The starting design is a 113-residue nanobody with no reliably modelled position on its target, BolA-like protein 2 from Lygus hesperus. Every structure and change in binding described here is computed, not measured.

Target sequence: MAITAEHLHQVLHKGIKYNNLIIQDITNPNCGTSFNIYMCSPTFDSLNMVKRHRMVYSILENEMPNIHALTLKLWSTEEWPRNSASIPTHLLNSDYGPSNGQDSNM

Starting nanobody: QVQLQESGGGLVQAGGSLRLSCAASGNIFSIYEMGWYRQAPGKEREFVAAIIGNGFTEYADSVKGRFTISRDNAKNTVYLQMNSLKPEDTAVYYCASNFGAYWGQGTQVTVSS

This is the structural model for those sequences.
């Protein structure tokens, strides 16, 4: 069963607080279900890169068997201004924005 | 459905070098992290080094500057280059993938003084 960007958004939304989240679906017929994920989270402020990846892979553990390729760009709040400049401009419009801003009444 | 096979362990004098290899087979597309752990007799297994698919690495403080983890994607193999070995590095070294979801059988490293 194919995993969608919206499904990944819902799983990540439940599993981690984020300030910025961009999920780019790059699936094509010649490559299985594939995504690029860009995330800024205050949770990463205290974690090195390997621990950040461990956290996200753990949150997505039920989805990973059905994903052929996943690229993660995981930045702390201090790292976001500099590193977000490297995100292709057309993807910035698909940023879900802060997680608490989407579910403020929850 | 991932199999990991370590090799390269052995006996080496203190100050010497050794390179461990871990070849992965089976469902290699599911592998997003590879790492090394070690266990000395009577001690708990401890983290040594990890590498993730995009190349970021992490090392235990006790091995920083002496050990280097690297990956050869064409061979589905991860290496641990161990330099400036000390008797305290004596242990069975285990390869693991996906932060411990899969484990190899271990390879003995013995560092004599």
């Amino acid at each position: 069963m194919a995993i969608t960007a919206e499904h990944l958004h819902q799983v990540l939304h439940k599993g981690i607080k984020y300030n910025n989240l961009i999920i780019q679906d790059i699936t094509n017929p010649n490559c299985g279900t594939s995504f690029n994920i860009y995330m800024c989270s205050p949770t990463f402020d205290s974690l090195n890169m390997v621990k950040r990846h461990r956290m996200v892979y753990s949150i997505l553990e039920n989805e990973m068997p059905n994903i052929h390729a996943l690229t993660l760009k995981l930045w702390s709040t201090e790292e976001w201004p500099r590193n977000s400049a490297s995100i292709p401009t057309h993807l910035l419009n698909s940023d879900y924005g802060p997680s608490n801003g989407q579910d403020s009444n929850m | 459905q991932v199999q990991l096979q370590e090799s390269g362990g052995g006996l080496v004098q203190a100050g010497g070098s050794l390179r461990l290899s871990c070849a992965a087979s089976g469902n290699i597309f599911s592998i997003y992290e590879m790492g090394w752990y070690r266990q000395a007799p009577g001690k708990e297994r401890e983290f040594v080094a990890a590498i993730i698919g995009n190349g970021f690495t992490e090392y235990a403080d006790s091995v920083k500057g002496r050990f280097t983890i690297s990956r050869d994607n064409a061979k589905n193999t991860v290496y641990l280059q161990m330099n400036s070995l000390k008797p305290e590095d004596t242990a069975v070294y285990y390869c693991a993938s996906n932060f411990g979801a899969y484990w190899g059988q271990g390879t003995q490293v013995t560092v004599s003084s």

Substitutions are always in the nanobody, and numbering runs sequentially along each chain rather than following an antibody scheme.

## Round 1: F29N

What happens when asparagine replaces F29 in CDR1, a residue with no contacts that can yet be assigned? Predicted binding is essentially unchanged, so the starting design stays. The variant's placement is also uncertain.

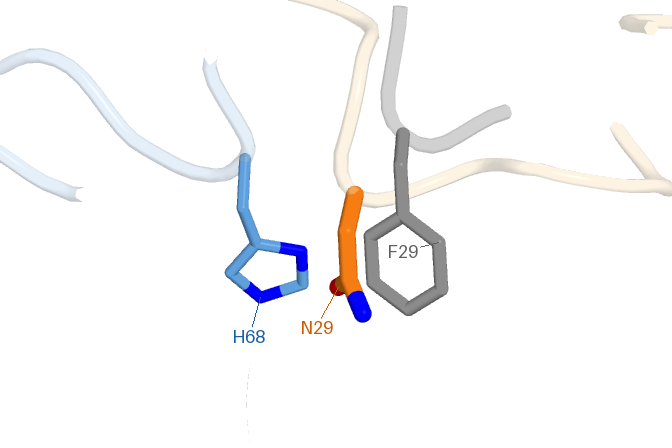
F29N near target H68, with the old side chain gray, the new one orange and the target blue. Throughout, dashed lines are the polar contacts of just the one model drawn; only those that persist from model to model count as bonds in the text.

## Round 2: F29D

What about a negatively charged aspartate in place of F29? It comes out behind the start in the prediction. Neither design docks convincingly, so contacts cannot say why.

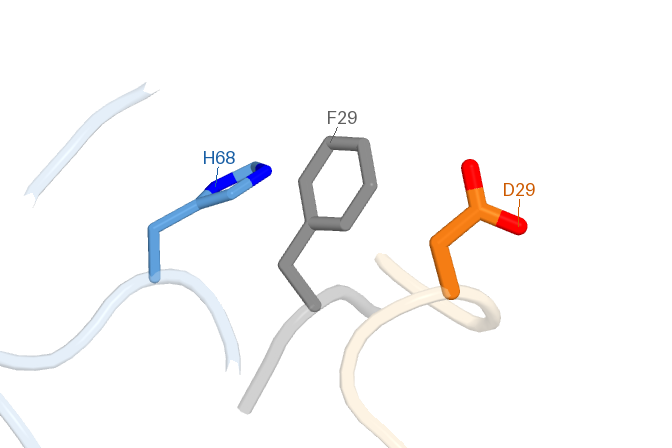
F29D beside target H68.

## Round 3: E58K

E58 in CDR2 has no established partners either. What does reversing its charge with lysine do? The substitution is predicted to diminish binding and is dropped. The pose remains unclear, though the negative charge may matter.

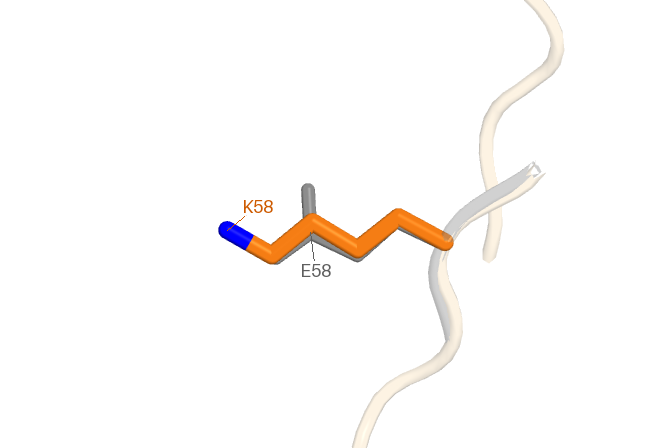
E58K, with the old binder overlaid on the new pose and no target residue close enough to draw.

## Round 4: E58H

How does a mostly neutral histidine fare in place of E58? It too falls behind the start in the prediction, without a dependable pose. Losing the acid is a plausible common cause.

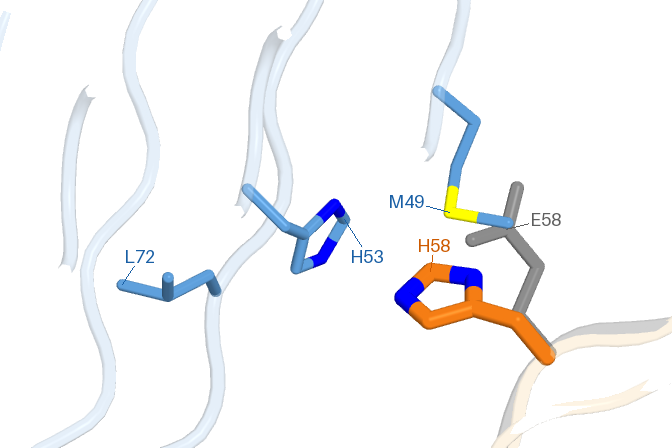
E58H with target M49, H53 and L72, the old binder overlaid on the new pose.

## Round 5: S30H

What if S30, a small CDR1 residue with undefined contacts, becomes histidine? This is predicted to boost binding, making it the best design so far.

The nanobody now has a credible pose, with its H30 hydrogen bonding to the backbone of target I67. Histidine reaches farther than serine and probably helps anchor CDR1 to this target loop.

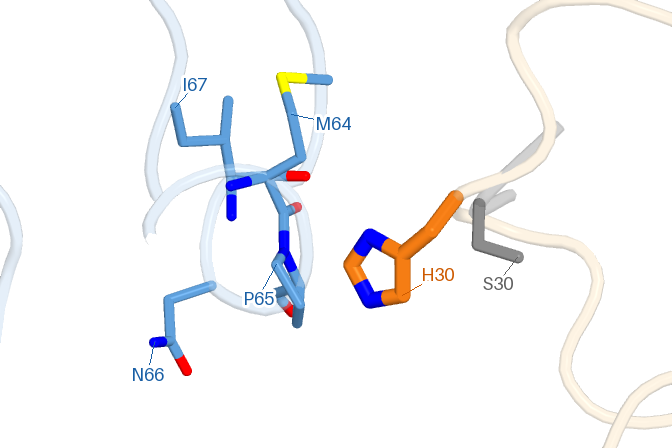
S30H with target M64, P65, N66 and I67.

## Round 6: F99L

F99 in CDR3 rests against the target's helical residues V50 and R54. Can leucine do the same job? The variant comes out far behind in the prediction, and F99 stays. The pose becomes uncertain again, suggesting that this surface needs the broad, flat ring as well as hydrophobicity.

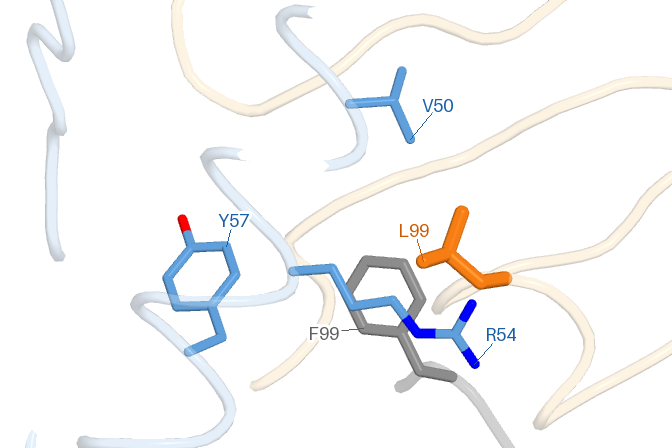
F99L with target V50, R54 and Y57.

## Round 7: E58D

The nanobody's E58 now lies against target V50 and K51 and forms salt bridges with K51 and R54. What does shortening it to aspartate do? Predicted binding gets a large boost, and E58D joins S30H in the best design so far.

D58 keeps the V50 contact and the K51 salt bridge and adds a hydrogen bond to target N48. The R54 bridge and the packing against K51 disappear, as does the contact between binder F56 and target H53. The shorter acid may fit beside N48 and K51 well enough to outweigh those losses.

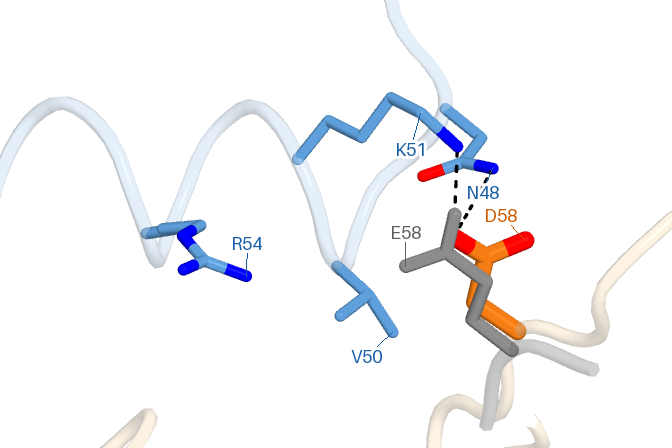
E58D with target N48, V50, K51 and R54.

## Round 8: D58V

Can valine stand in for D58 against target N48, V50 and K51? It is predicted to diminish binding sharply and is discarded. No clear pose survives. Valine is similar in size but offers neither a salt bridge nor a side-chain hydrogen bond, which likely explains the loss.

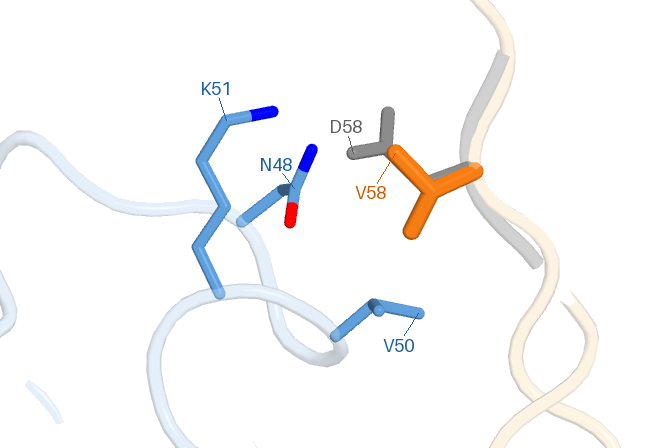
D58V overlaid on the earlier pose, with target N48, V50 and K51.

## Round 9: N54V

N54 in CDR2 hydrogen bonds to target H53. What follows if it becomes valine? The design comes out behind in the prediction, so N54 remains. Valine makes no persistent target contact, and the missing polar link is the probable cost.

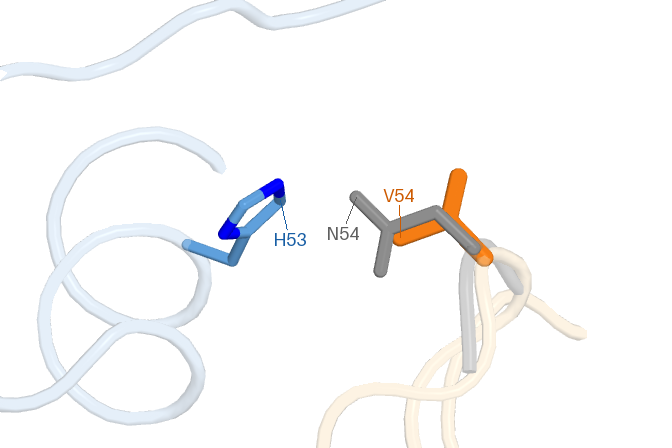
N54V beside target H53.

## Round 10: A101L

A101 in CDR3 has no lasting contact with the target. Does a larger leucine change anything? The prediction is about level, and alanine is retained. Leucine finds no steady partner either, so this position appears to lie outside the interface.

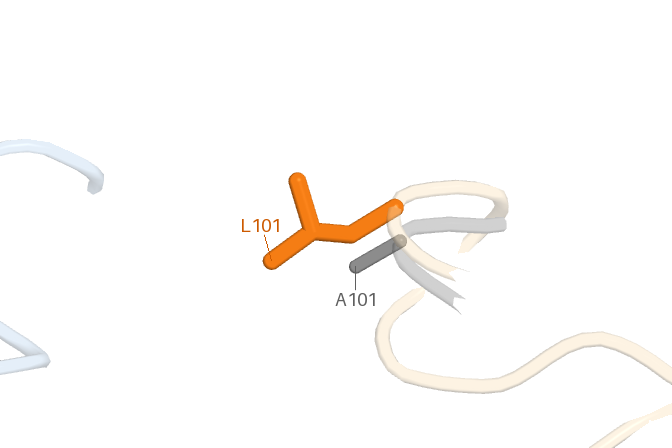
A101L, with no target residue near enough to show.

## Round 11: D58A

What if D58, the partner of target N48, V50 and K51, is trimmed to alanine? The prediction puts this far behind the best design so far, and D58 stays. As with valine, the placement becomes unreliable, again pointing to the carboxylate as the important feature.

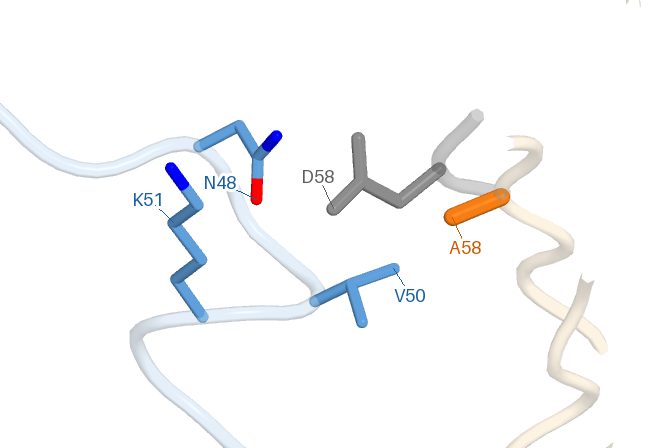
D58A with target N48, V50 and K51.

## Round 12: F56M

F56 in CDR2 leans on target M49. How does methionine compare? Predicted binding diminishes greatly, so phenylalanine is kept. M56 still touches M49, leaving the drop unexplained by contacts alone. A rigid ring may support that packing better than a flexible chain.

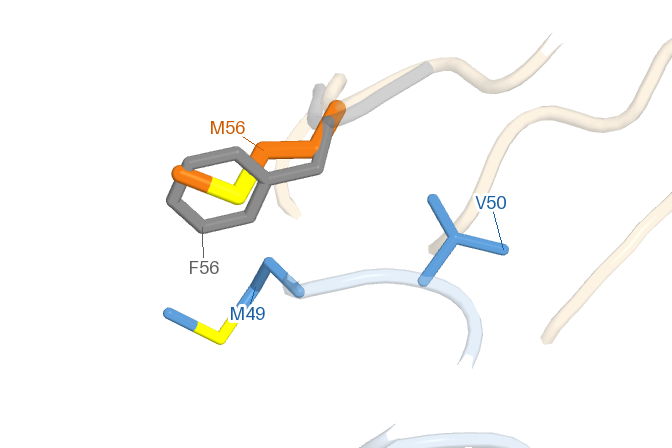
F56M with target M49 and V50.

## Round 13: N54F

What comes of trading N54, with its hydrogen bond to target H53, for phenylalanine? The variant lands far behind in the prediction and is set aside.

F54 has no stable target contact, although binder F99 gains packing against target H53 and Y57. As with valine, the lost hydrogen bond probably hurts, and the bulkier ring may be harder to accommodate.

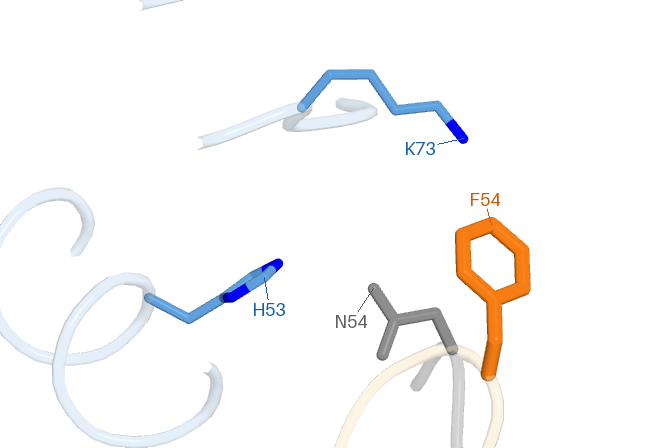
N54F with target H53 and K73.

## Round 14: Y32G

Y32 in CDR1 sits against target Y57 and M64. What happens when glycine removes its side chain altogether? The design comes out far ahead in the prediction, and Y32G is carried forward with S30H/E58D.

G32 only grazes Y57, but other contacts shift. Binder H30 gains a backbone-to-backbone hydrogen bond with target H68, binder I52 meets target M49, and binder N98 settles against target Y57. Meanwhile, binder F29 loses its packing against H68. Removing the tyrosine, or adding glycine's flexibility, may let the surrounding loops seat more closely.

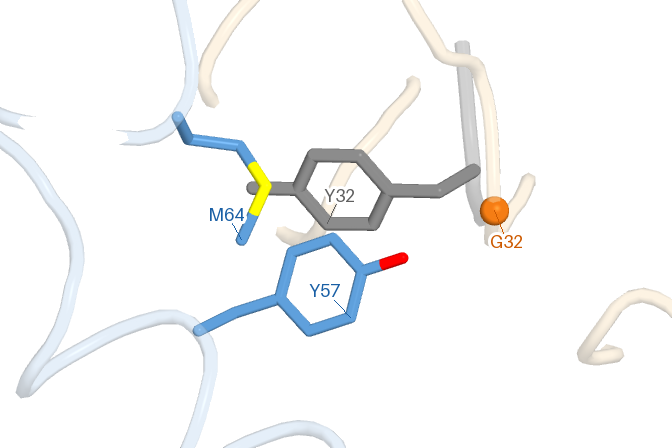
Y32G with target Y57 and M64.

## Round 15: I52F

I52 in CDR2 nestles among target M49, V50 and H53. How does phenylalanine suit that spot? It is predicted to diminish binding severely, and isoleucine stays. The variant has no trustworthy pose, perhaps because the ring overfills an already snug space.

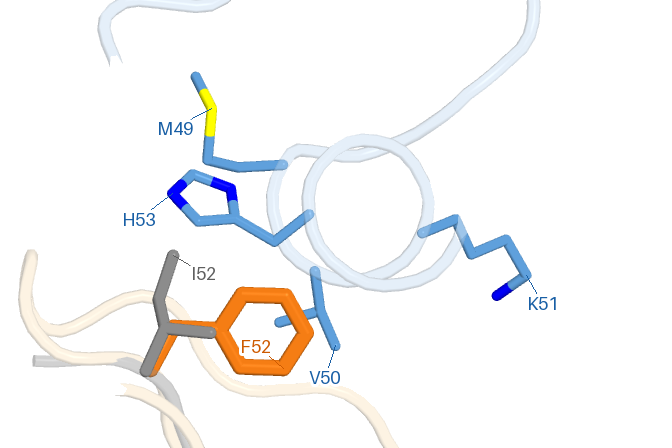
I52F overlaid on the earlier pose, with target M49, V50, K51 and H53.

## Round 16: F29D

The nanobody's F29 now only brushes target P65, I67 and H68. What does aspartate do in this setting? It comes out ahead in the prediction and is kept.

D29 packs against H68, where a short, polar side chain may suit the histidine better than a loosely engaged ring. The same substitution falls behind in round 2, so its value seems to depend on the pose established by the intervening changes.

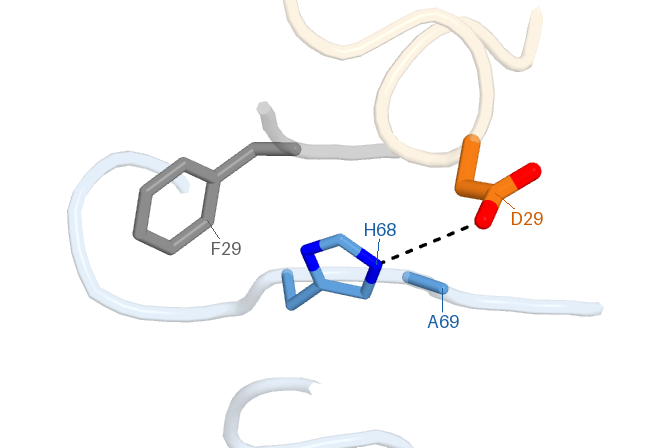
F29D with target H68 and A69, the old binder overlaid on the new pose.

## What this target wants

The best design overall is F29D/S30H/Y32G/E58D, which comes out far ahead of the start in the prediction and has a confidently modelled interface.

Final sequence: QVQLQESGGGLVQAGGSLRLSCAASGNIDHIGEMGWYRQAPGKEREFVAAIIGNGFTDYADSVKGRFTISRDNAKNTVYLQMNSLKPEDTAVYYCASNFGAYWGQGTQVTVSS

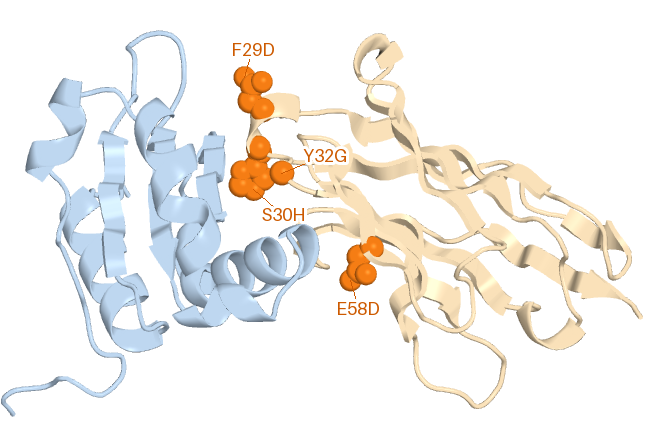
The final complex, with the target pale blue, the nanobody pale orange and side chains that differ from the start as orange spheres.

The predictions favor closely fitted, largely hydrophobic packing on the target's helical face. Binder I52 covers target M49, V50 and H53, while aromatic F56 meets M49 and aromatic F99 spans V50, H53, R54 and Y57. Binder N98 adds packing against Y57.

Around that patch, they favor specific polar partners. Binder position 58 does best with a short acid facing target N48 and K51. Position 54 prefers asparagine to the hydrophobic residues tried, although its bond to target H53 is not among the final contacts. In CDR1, H30 rests on target M64 and hydrogen bonds to the backbone of I67 and H68, while N27 hydrogen bonds to H68 and D29 lies against it. Glycine at binder position 32 appears to give these loops room.

The changes to avoid, by the same predictions, are removing the acid at 58, replacing the rings at 56 or 99 with nonaromatic chains, putting a bulky ring at 52 and making 54 hydrophobic. Aspartate at 29 is favored only once the rest of the interface is in place.